Engineer: The target is a plasmid stabilization system protein from Candidatus Gottesmanbacteria: MKLRFTKSFEAEYRKITRGNFQLQRKIKKQLVRLRQDLTHPSLRLHKLQSSPWWSASVDKSVRIFLIIDTDGIYVYHIGKHEDVY

The starting nanobody is: EVQLLESGGGEVQPGGSLRLSCAASGFTFSSYYMSWYRQAPGKQREWVSTILSDGFTVYAESVKGRFTISRDNAKNTLYLQMSSLRAEDTAVYYCAKPAGLSSSGLRYNLGPRYWGQGTLVTVKP

Predicted complex (target, then binder):
């Protein structure tokens, strides 16, 4: 699967990882998994109801939001979500 | 001020077609993904289709193959071409713009931030 990164994701990535090498490594690991195997359990990949968005976990508080199609994956947003609902 | 104004709704027979338009103003239209939603009487508003700023499109399963979302960035206009219409497509259709899903507040707003007034599509029995 090809990953395509939006300007929004790139800006958010720089902001959230500034001074946080542990988070940067976690994000990079999950991006590799998204490219290689969408079924990897650590991704907890699921589509949000009544929306175009897919959510993949980085850790218990940080998620990546994606749009997935047959031609590839658009990596659109990353950030912290303190309440799932 | 963000403004979204839908048009093109009306009554059609089953199997018919309609083209909805949404005139957008008050923001840089070409920089945002745009969506269509619909709300049938007595039901919650549901997602129909989204088009990204680069033209990539996604559809709800219930409309895939029958509806086509498109945009004209020069005219700041979003479109929904509806074909093979069915009674269950009867709804008020809304144009929707996100807030941009900024991560600056550590929150995600996954729903649309701005809505039009809606345009009614009625598919006769």
């Amino acid at each position: 699967m090809k990953l395509r990164f939006t300007k929004s994701f790139e800006a958010e990535y720089r902001k959230i990882t500034r001074g946080n090498f542990q988070l940067q490594r976690k994000i990079k690991k999950q991006l590799v998994r998204l490219r290689q195997d969408l079924t990897h359990p650590s991704l907890r990949l699921h589509k949000l109801q009544s929306s175009p968005w897919w959510s993949a976990s980085v850790d218990k508080s940080v998620r990546i939001f994606l749009i997935i199609d047959t031609d590839g994956i658009y990596v659109y947003h990353i950030g912290k979500h303190e309440d799932v609902y | 001020e963000v403004q979204l104004l839908e048009s093109g709704g009306g009554e059609v027979q089953p199997g018919g077609s309609l083209r909805l338009s949404c005139a957008a103003s008050g923001f840089t239209f070409s920089s945002y993904y745009m969506s269509w939603y619909r709300q049938a009487p007595g039901k919650q508003r549901e997602w129909v289709s989204t088009i990204l700023s680069d033209g990539f499109t996604v559809y709800a399963e219930s409309v895939k193959g029958r509806f086509t979302i498109s945009r004209d960035n020069a005219k700041n206009t979003l479109y929904l071409q509806m074909s093979s219409l069915r009674a269950e497509d009867t709804a008020v259709y809304y144009c929707a713009k996100p807030a941009g899903l900024s991560s600056s507040g550590l929150r995600y707003n996954l729903g649309p931030r701005y809505w039009g007034q809606g345009t009614l599509v009625t598919v006769k029995p």

Where do they meet?

Analyst: Mainly on the target's strands and a neighboring loop. Binder Tyr33 and CDR2 cover target Trp53, Ile67, Tyr74 and Tyr76, framework Trp47 meets target Ser50 to Pro52, and CDR3 reaches target Phe65 and His77. Numbering is sequential, not an antibody scheme. All structures and outcomes come from comparing computed models, not from measurements.

Engineer: The first round makes Leu106→Asp and Gly111→Ser. The leucine touches target Lys80, and the glycine has no stable partner. What happens?

Analyst: The pair ranks better and becomes the current lead. Neither new residue holds a contact, but binder Tyr108 and Leu110 gain backbone hydrogen bonds to target Tyr85 and Trp53, respectively. CDR3 may settle differently, though neither edit can be credited alone.

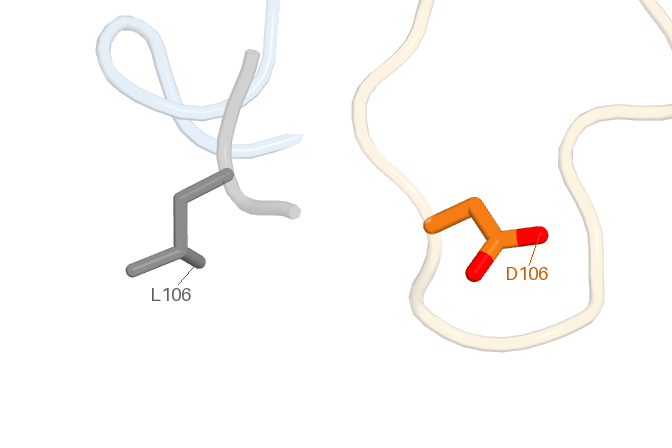
Leu106→Asp, with no target residue near enough to draw; close-ups show old side chains gray, new ones orange and target residues blue. Dashes in these pictures mark polar contacts in a single prediction; only those that persist from model to model count as bonds in the text.

Engineer: What about Gly105→Asp with Leu110→Lys? Only the leucine has steady contacts, with target Trp53, Phe65 and Val84.

Analyst: A predicted loss, with no reliable placement of the binder. Burying a charge in that hydrophobic patch is a plausible cause, though losing glycine's flexibility could also matter.

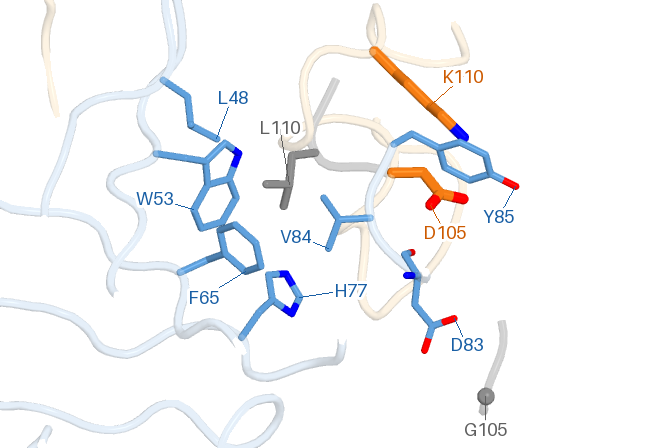
Leu110→Lys and Gly105→Asp overlaid on the earlier pose, with target Trp53, Phe65 and Val84.

Engineer: And Tyr33→Asn with Leu110→Thr? The tyrosine rests on target Trp53 and Tyr76, and the leucine on that same hydrophobic patch.

Analyst: This ranks worse. The binder shifts, Asn33 has no stable contact, and Thr110 keeps only target Trp53. Smaller polar side chains probably cover these aromatics poorly.

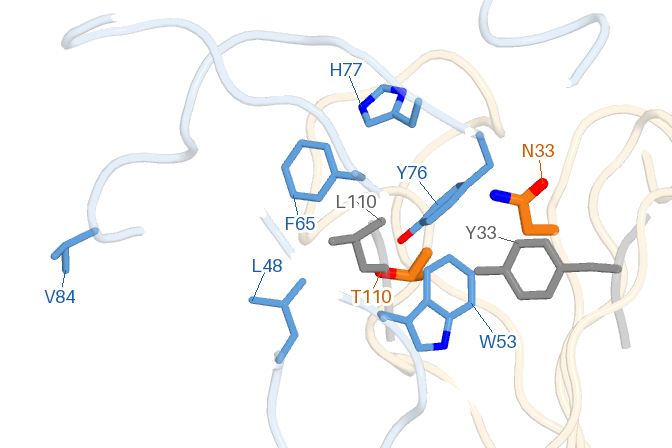
Leu110→Thr and Tyr33→Asn, with target Trp53, Phe65 and Tyr76.

Engineer: Next come Ser31→Asn, Thr57→Lys and Asn109→Trp. Ser31 is unengaged, Thr57 grazes target Asp69, and Asn109 lies against target Tyr85.

Analyst: Together they give a predicted gain, and all three carry forward. Lys57 still only grazes, and the other two lack steady contacts. Binder Phe56 picks up target Ile67, while binder Tyr108 loses its backbone bond. These contacts don't readily explain the gain.

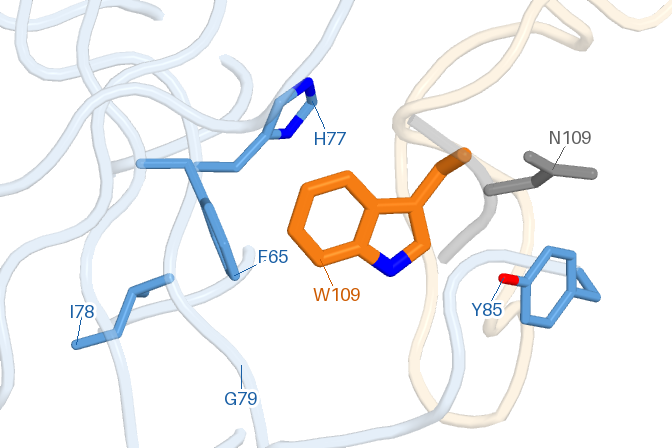
Asn109→Trp, with target Phe65, His77 and Tyr85.

Engineer: How do Tyr33→Arg, Leu52→Ser and Ser102→Asn fare? Tyr33 has its two aromatic partners, Leu52 touches target Ile67, Tyr74 and Tyr76, and Ser102 hydrogen-bonds to target Glu12.

Analyst: They rank far worse. New hydrogen bonds form to target His77, Tyr76 and Ile78, but the binder moves, Ser52 keeps only target Tyr76, and binder Trp47 leaves target Ser50 and Ser51. Polar bonds apparently cannot replace the lost packing.

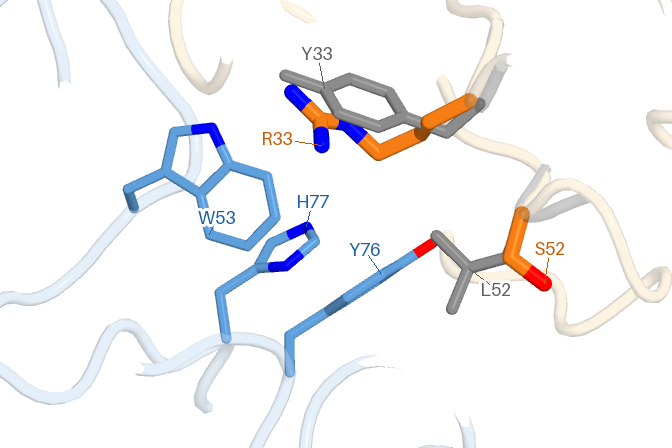
Tyr33→Arg and Leu52→Ser, with target Trp53, Tyr76 and His77.

Engineer: What does Leu52→Tyr do alone, where leucine sits among target Ile67, Tyr74 and Tyr76?

Analyst: It brings a large predicted loss, and no dependable pose emerges. The space probably suits a compact aliphatic side chain and cannot take a long, rigid ring.

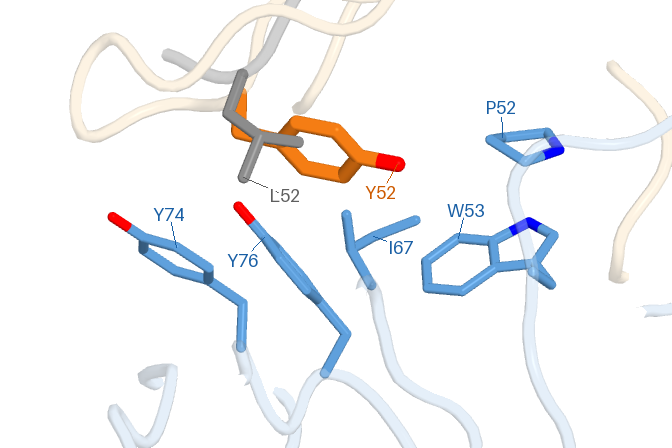
Leu52→Tyr, with target Ile67, Tyr74 and Tyr76.

Engineer: Then Tyr33→Leu, Ser104→Trp and Arg107→Lys? Tyr33 covers target Trp53 and Tyr76, while the other two just brush target Lys15 and Asp83.

Analyst: That set ranks far worse, and its placement is uncertain. Leucine may be a poor substitute for aromatic packing, or the bulky tryptophan may disturb CDR3.

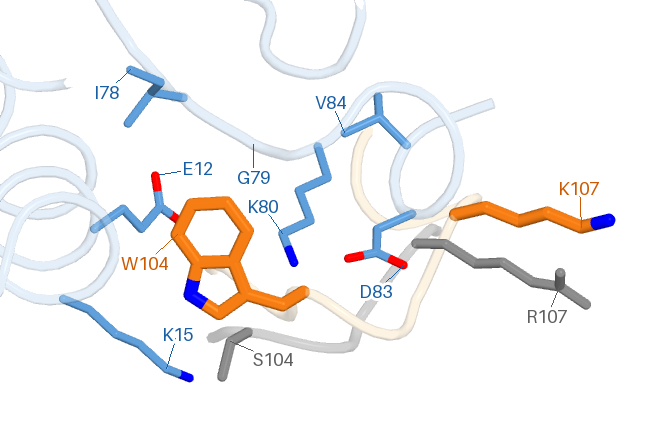
Ser104→Trp and Arg107→Lys, with target Glu12, Lys15 and Asp83.

Engineer: This round combines Tyr33→Ala, Arg107→Pro and Tyr108→Val. The first two start with the same contacts, and Tyr108 touches target Val84.

Analyst: The predicted loss is large, with no trustworthy pose to inspect. Alanine removes a ring and proline restricts the backbone, so either could contribute. Valine's own effect is unknown.

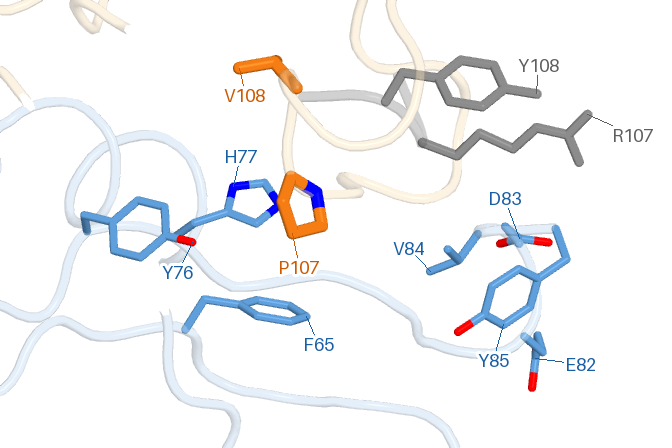
Tyr108→Val and Arg107→Pro, with target Asp83, Val84 and Tyr85.

Engineer: And Phe56→Tyr? The phenylalanine lies across target Ile67, Asp69 and Tyr74.

Analyst: It ranks worse than the current lead. Tyr56 hydrogen-bonds to target Asp69 and keeps Tyr74, but loses Ile67. The new bond may not repay the lost nonpolar contact and the cost of stripping water from the hydroxyl.

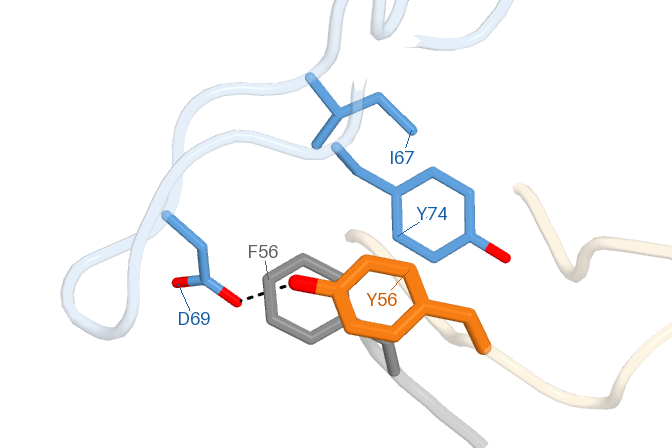
Phe56→Tyr, with target Ile67, Asp69 and Tyr74.

Engineer: What about Ser103→Gln, where the serine only skims target Lys15?

Analyst: The ranking is essentially unchanged, so the edit is not kept. Gln103 finds no lasting partner, suggesting that this position contributes little.

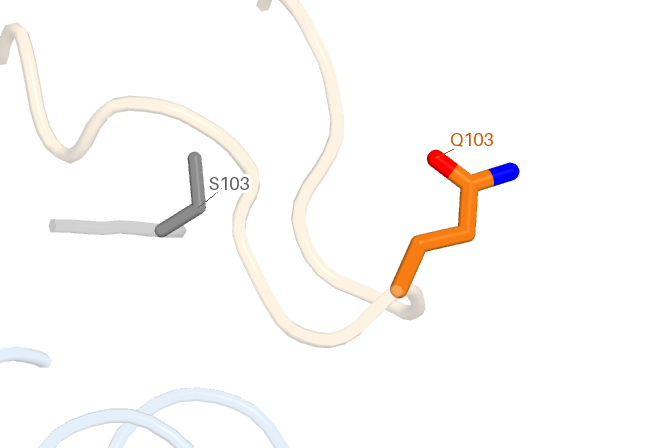
Ser103→Gln, with no target residue close enough to show.

Engineer: Now Phe56→Thr, Tyr108→Phe and Trp109→Asn. Phe56 spans target Ile67, Asp69 and Tyr74, Tyr108 meets target Val84, and Trp109 has no steady contact.

Analyst: The result is a predicted loss. Phe108 adds target Phe65 and His77 to Gly79, but Thr56 reaches only target Tyr74, with a hydrogen bond, and Asn109 stays unengaged. Reduced CDR2 packing may outweigh the extra CDR3 contact.

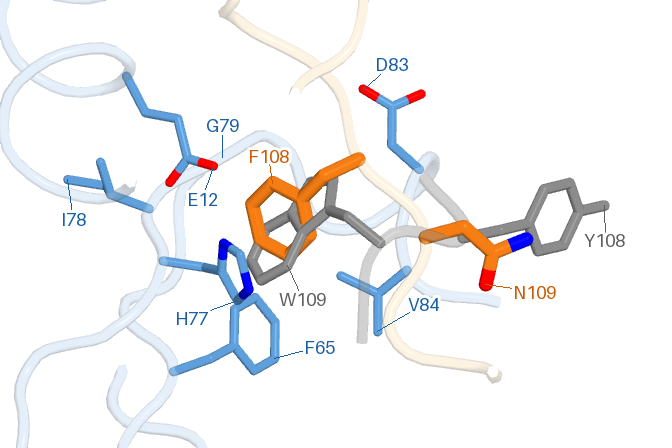
Tyr108→Phe and Trp109→Asn, with target Phe65, His77 and Val84.

Engineer: What follows from Leu52→Pro, Arg107→Tyr and Trp109→Asn? Leu52 contacts target Ile67, Tyr74 and Tyr76, Arg107 grazes target Asp83, and Trp109 is free.

Analyst: The variant ranks far worse. Tyr107 meets target Glu82, but Pro52 retains only target Tyr76, and the pose shifts, taking binder Trp47 off target Ser50 and Ser51. The resemblance to the Ser52 variant suggests that leucine helps seat the binder.

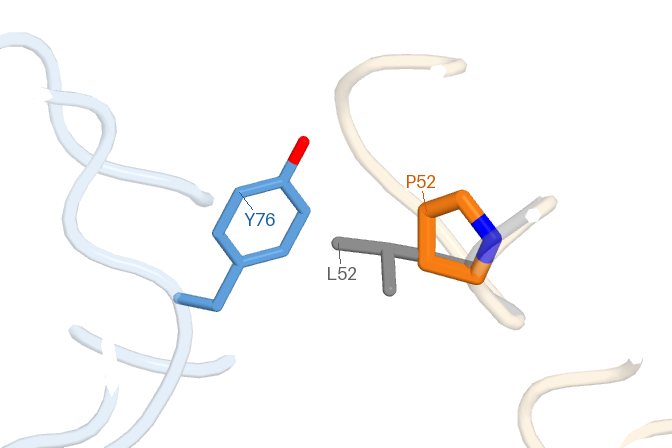
Leu52→Pro, with target Tyr76.

Engineer: And Tyr108→Ile alone? The tyrosine's only partner is target Val84.

Analyst: A large predicted gain makes this the current lead. Ile108 packs against target Glu12, His77 and Val84, and its backbone bonds to those of target Asp83 and Tyr85. Binder Leu110 and Ser111 also form backbone bonds with Tyr85. Isoleucine is beta-branched and favors an extended backbone, which probably helps CDR3 pair with the target's C-terminal end.

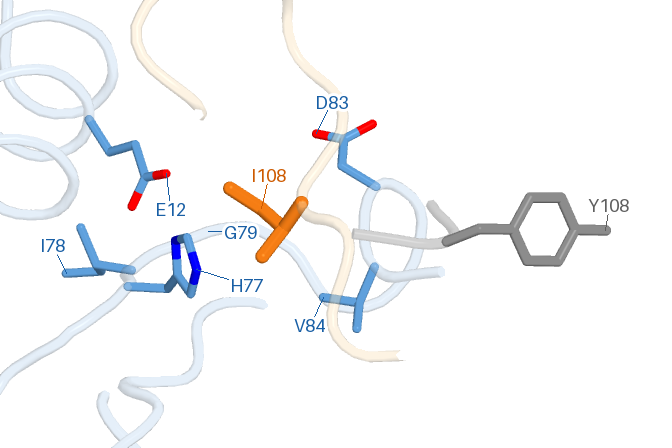
Tyr108→Ile, with target Glu12, His77, Asp83 and Val84.

Engineer: How about Ser102→Glu? The serine hydrogen-bonds to target Glu12.

Analyst: It ranks about level, and serine stays. Glu102 makes no stable contact, so that hydrogen bond appears dispensable.

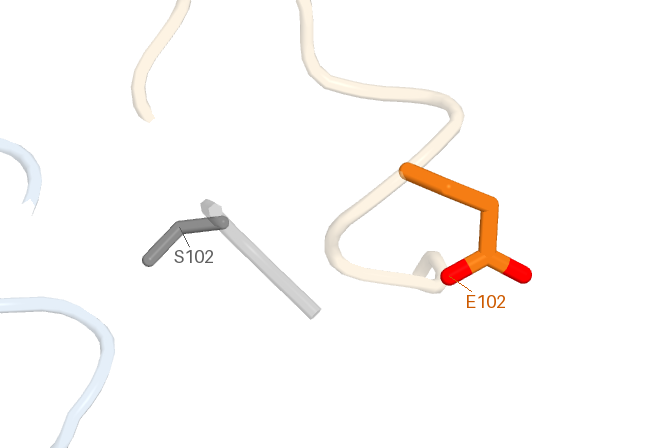
Ser102→Glu, with no target residue within drawing range.

Engineer: Take Asn31→Ser, Tyr33→Arg and Ile108→Tyr. Asn31 is unengaged, Tyr33 covers target Trp53 and Tyr76, and Ile108 has the packing and backbone bonds just described.

Analyst: They produce a large predicted loss and leave the pose unresolved. Undoing the isoleucine probably costs much, and Arg33 appeared in an earlier losing set too.

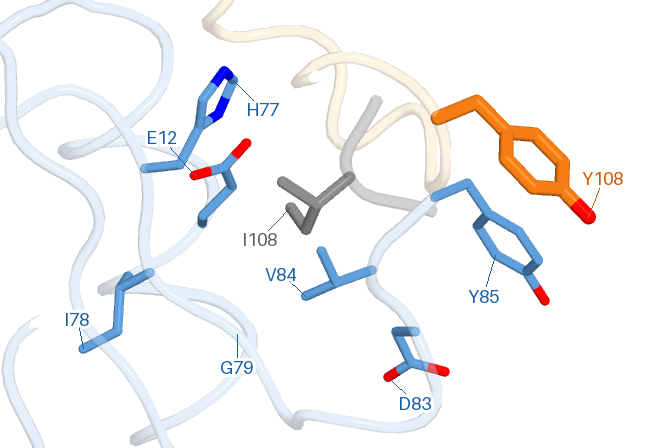
Ile108→Tyr overlaid on the earlier pose, with target His77, Val84 and Tyr85.

Engineer: What of Ile108→Leu with Trp109→Asn? Ile108 sits against target Glu12, His77 and Val84, and Trp109 now touches target Tyr85.

Analyst: This pair ranks far worse. Leu108 contacts target Phe65 and His77, Asn109 holds nothing, and the backbone bonds to target Asp83 and Tyr85 disappear. Leucine branches farther from the backbone, so shape may matter beyond hydrophobicity, though removing the tryptophan could share the blame.

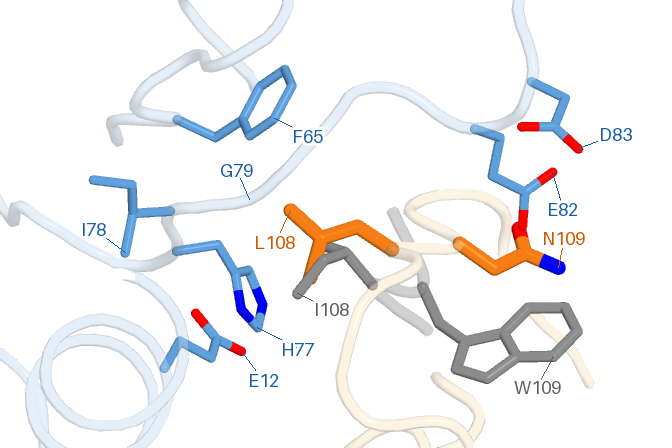
Ile108→Leu and Trp109→Asn, with target Phe65, His77 and Asp83.

Engineer: And Leu52→Tyr, Asp106→Thr and Arg107→Tyr? In the current lead, Leu52 touches target Tyr74 and Tyr76, Asp106 forms a salt bridge with target Lys15, and Arg107 rests on target Tyr85.

Analyst: A large loss is predicted, without a credible pose. Tyr52 did similar damage alone and may suffice to explain it, while threonine also lacks the charge for that salt bridge.

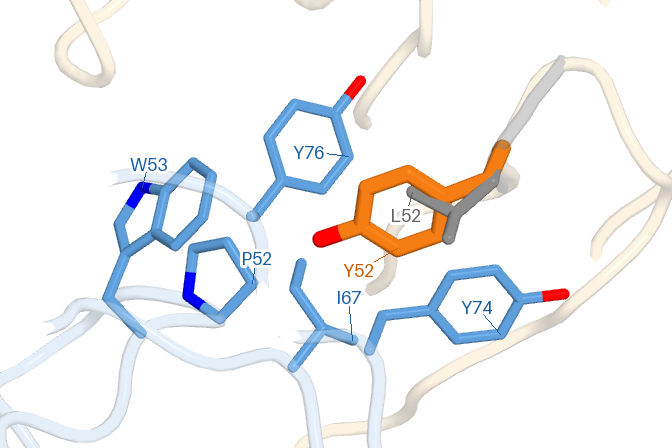
Leu52→Tyr overlaid on the earlier pose, with target Ile67, Tyr74 and Tyr76.

Engineer: Which design ranks best overall?

Analyst: The one carrying Ser31→Asn, Thr57→Lys, Leu106→Asp, Tyr108→Ile, Asn109→Trp and Gly111→Ser. It ranks far better than the start, with a confidently predicted interface.

Its sequence is: EVQLLESGGGEVQPGGSLRLSCAASGFTFSNYYMSWYRQAPGKQREWVSTILSDGFKVYAESVKGRFTISRDNAKNTLYLQMSSLRAEDTAVYYCAKPAGLSSSGDRIWLSPRYWGQGTLVTVKP

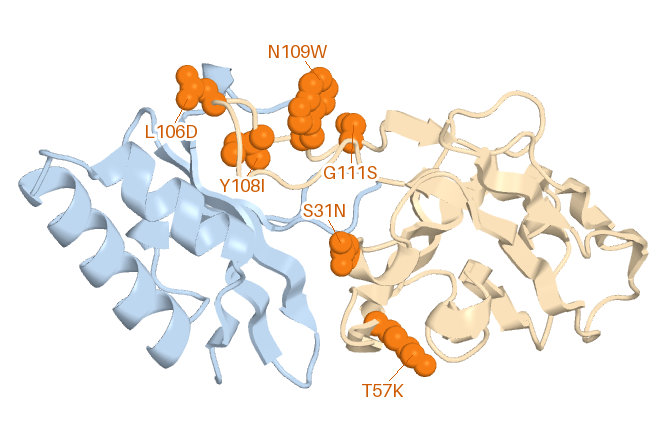
The final complex, with the target pale blue, the binder pale orange and side chains that differ from the start as orange spheres.

Engineer: So what does this target want from a binder?

Analyst: The predictions favor close packing over its aromatic surface. That means binder Tyr33 against target Trp53 and Tyr76, a leucine at 52 against target Tyr74 and Tyr76, and a nonpolar ring at 56 reaching target Ile67. Binder Leu110 supplies a hydrophobic side chain for target Trp53, Phe65 and Val84. Single edits support the choices at 52 and 56, whereas 33 and 110 change only in combinations. Binder Trp47, never edited, holds the loop around target Ser50.

They also favor backbone pairing between CDR3 and target Asp83 and Tyr85, best achieved with isoleucine at 108. Binder Arg107 and Trp109 flank it against target Tyr85, and binder Asp106 offers a negative charge to target Lys15. Binder positions 102 and 103 look tolerant.

The predictions argue against tyrosine at 52, 56 or 108. Less directly, they disfavor shrinking 52, removing the ring at 33, or making 110 polar. Extra side-chain hydrogen bonds do not appear to help when they come at the expense of packing.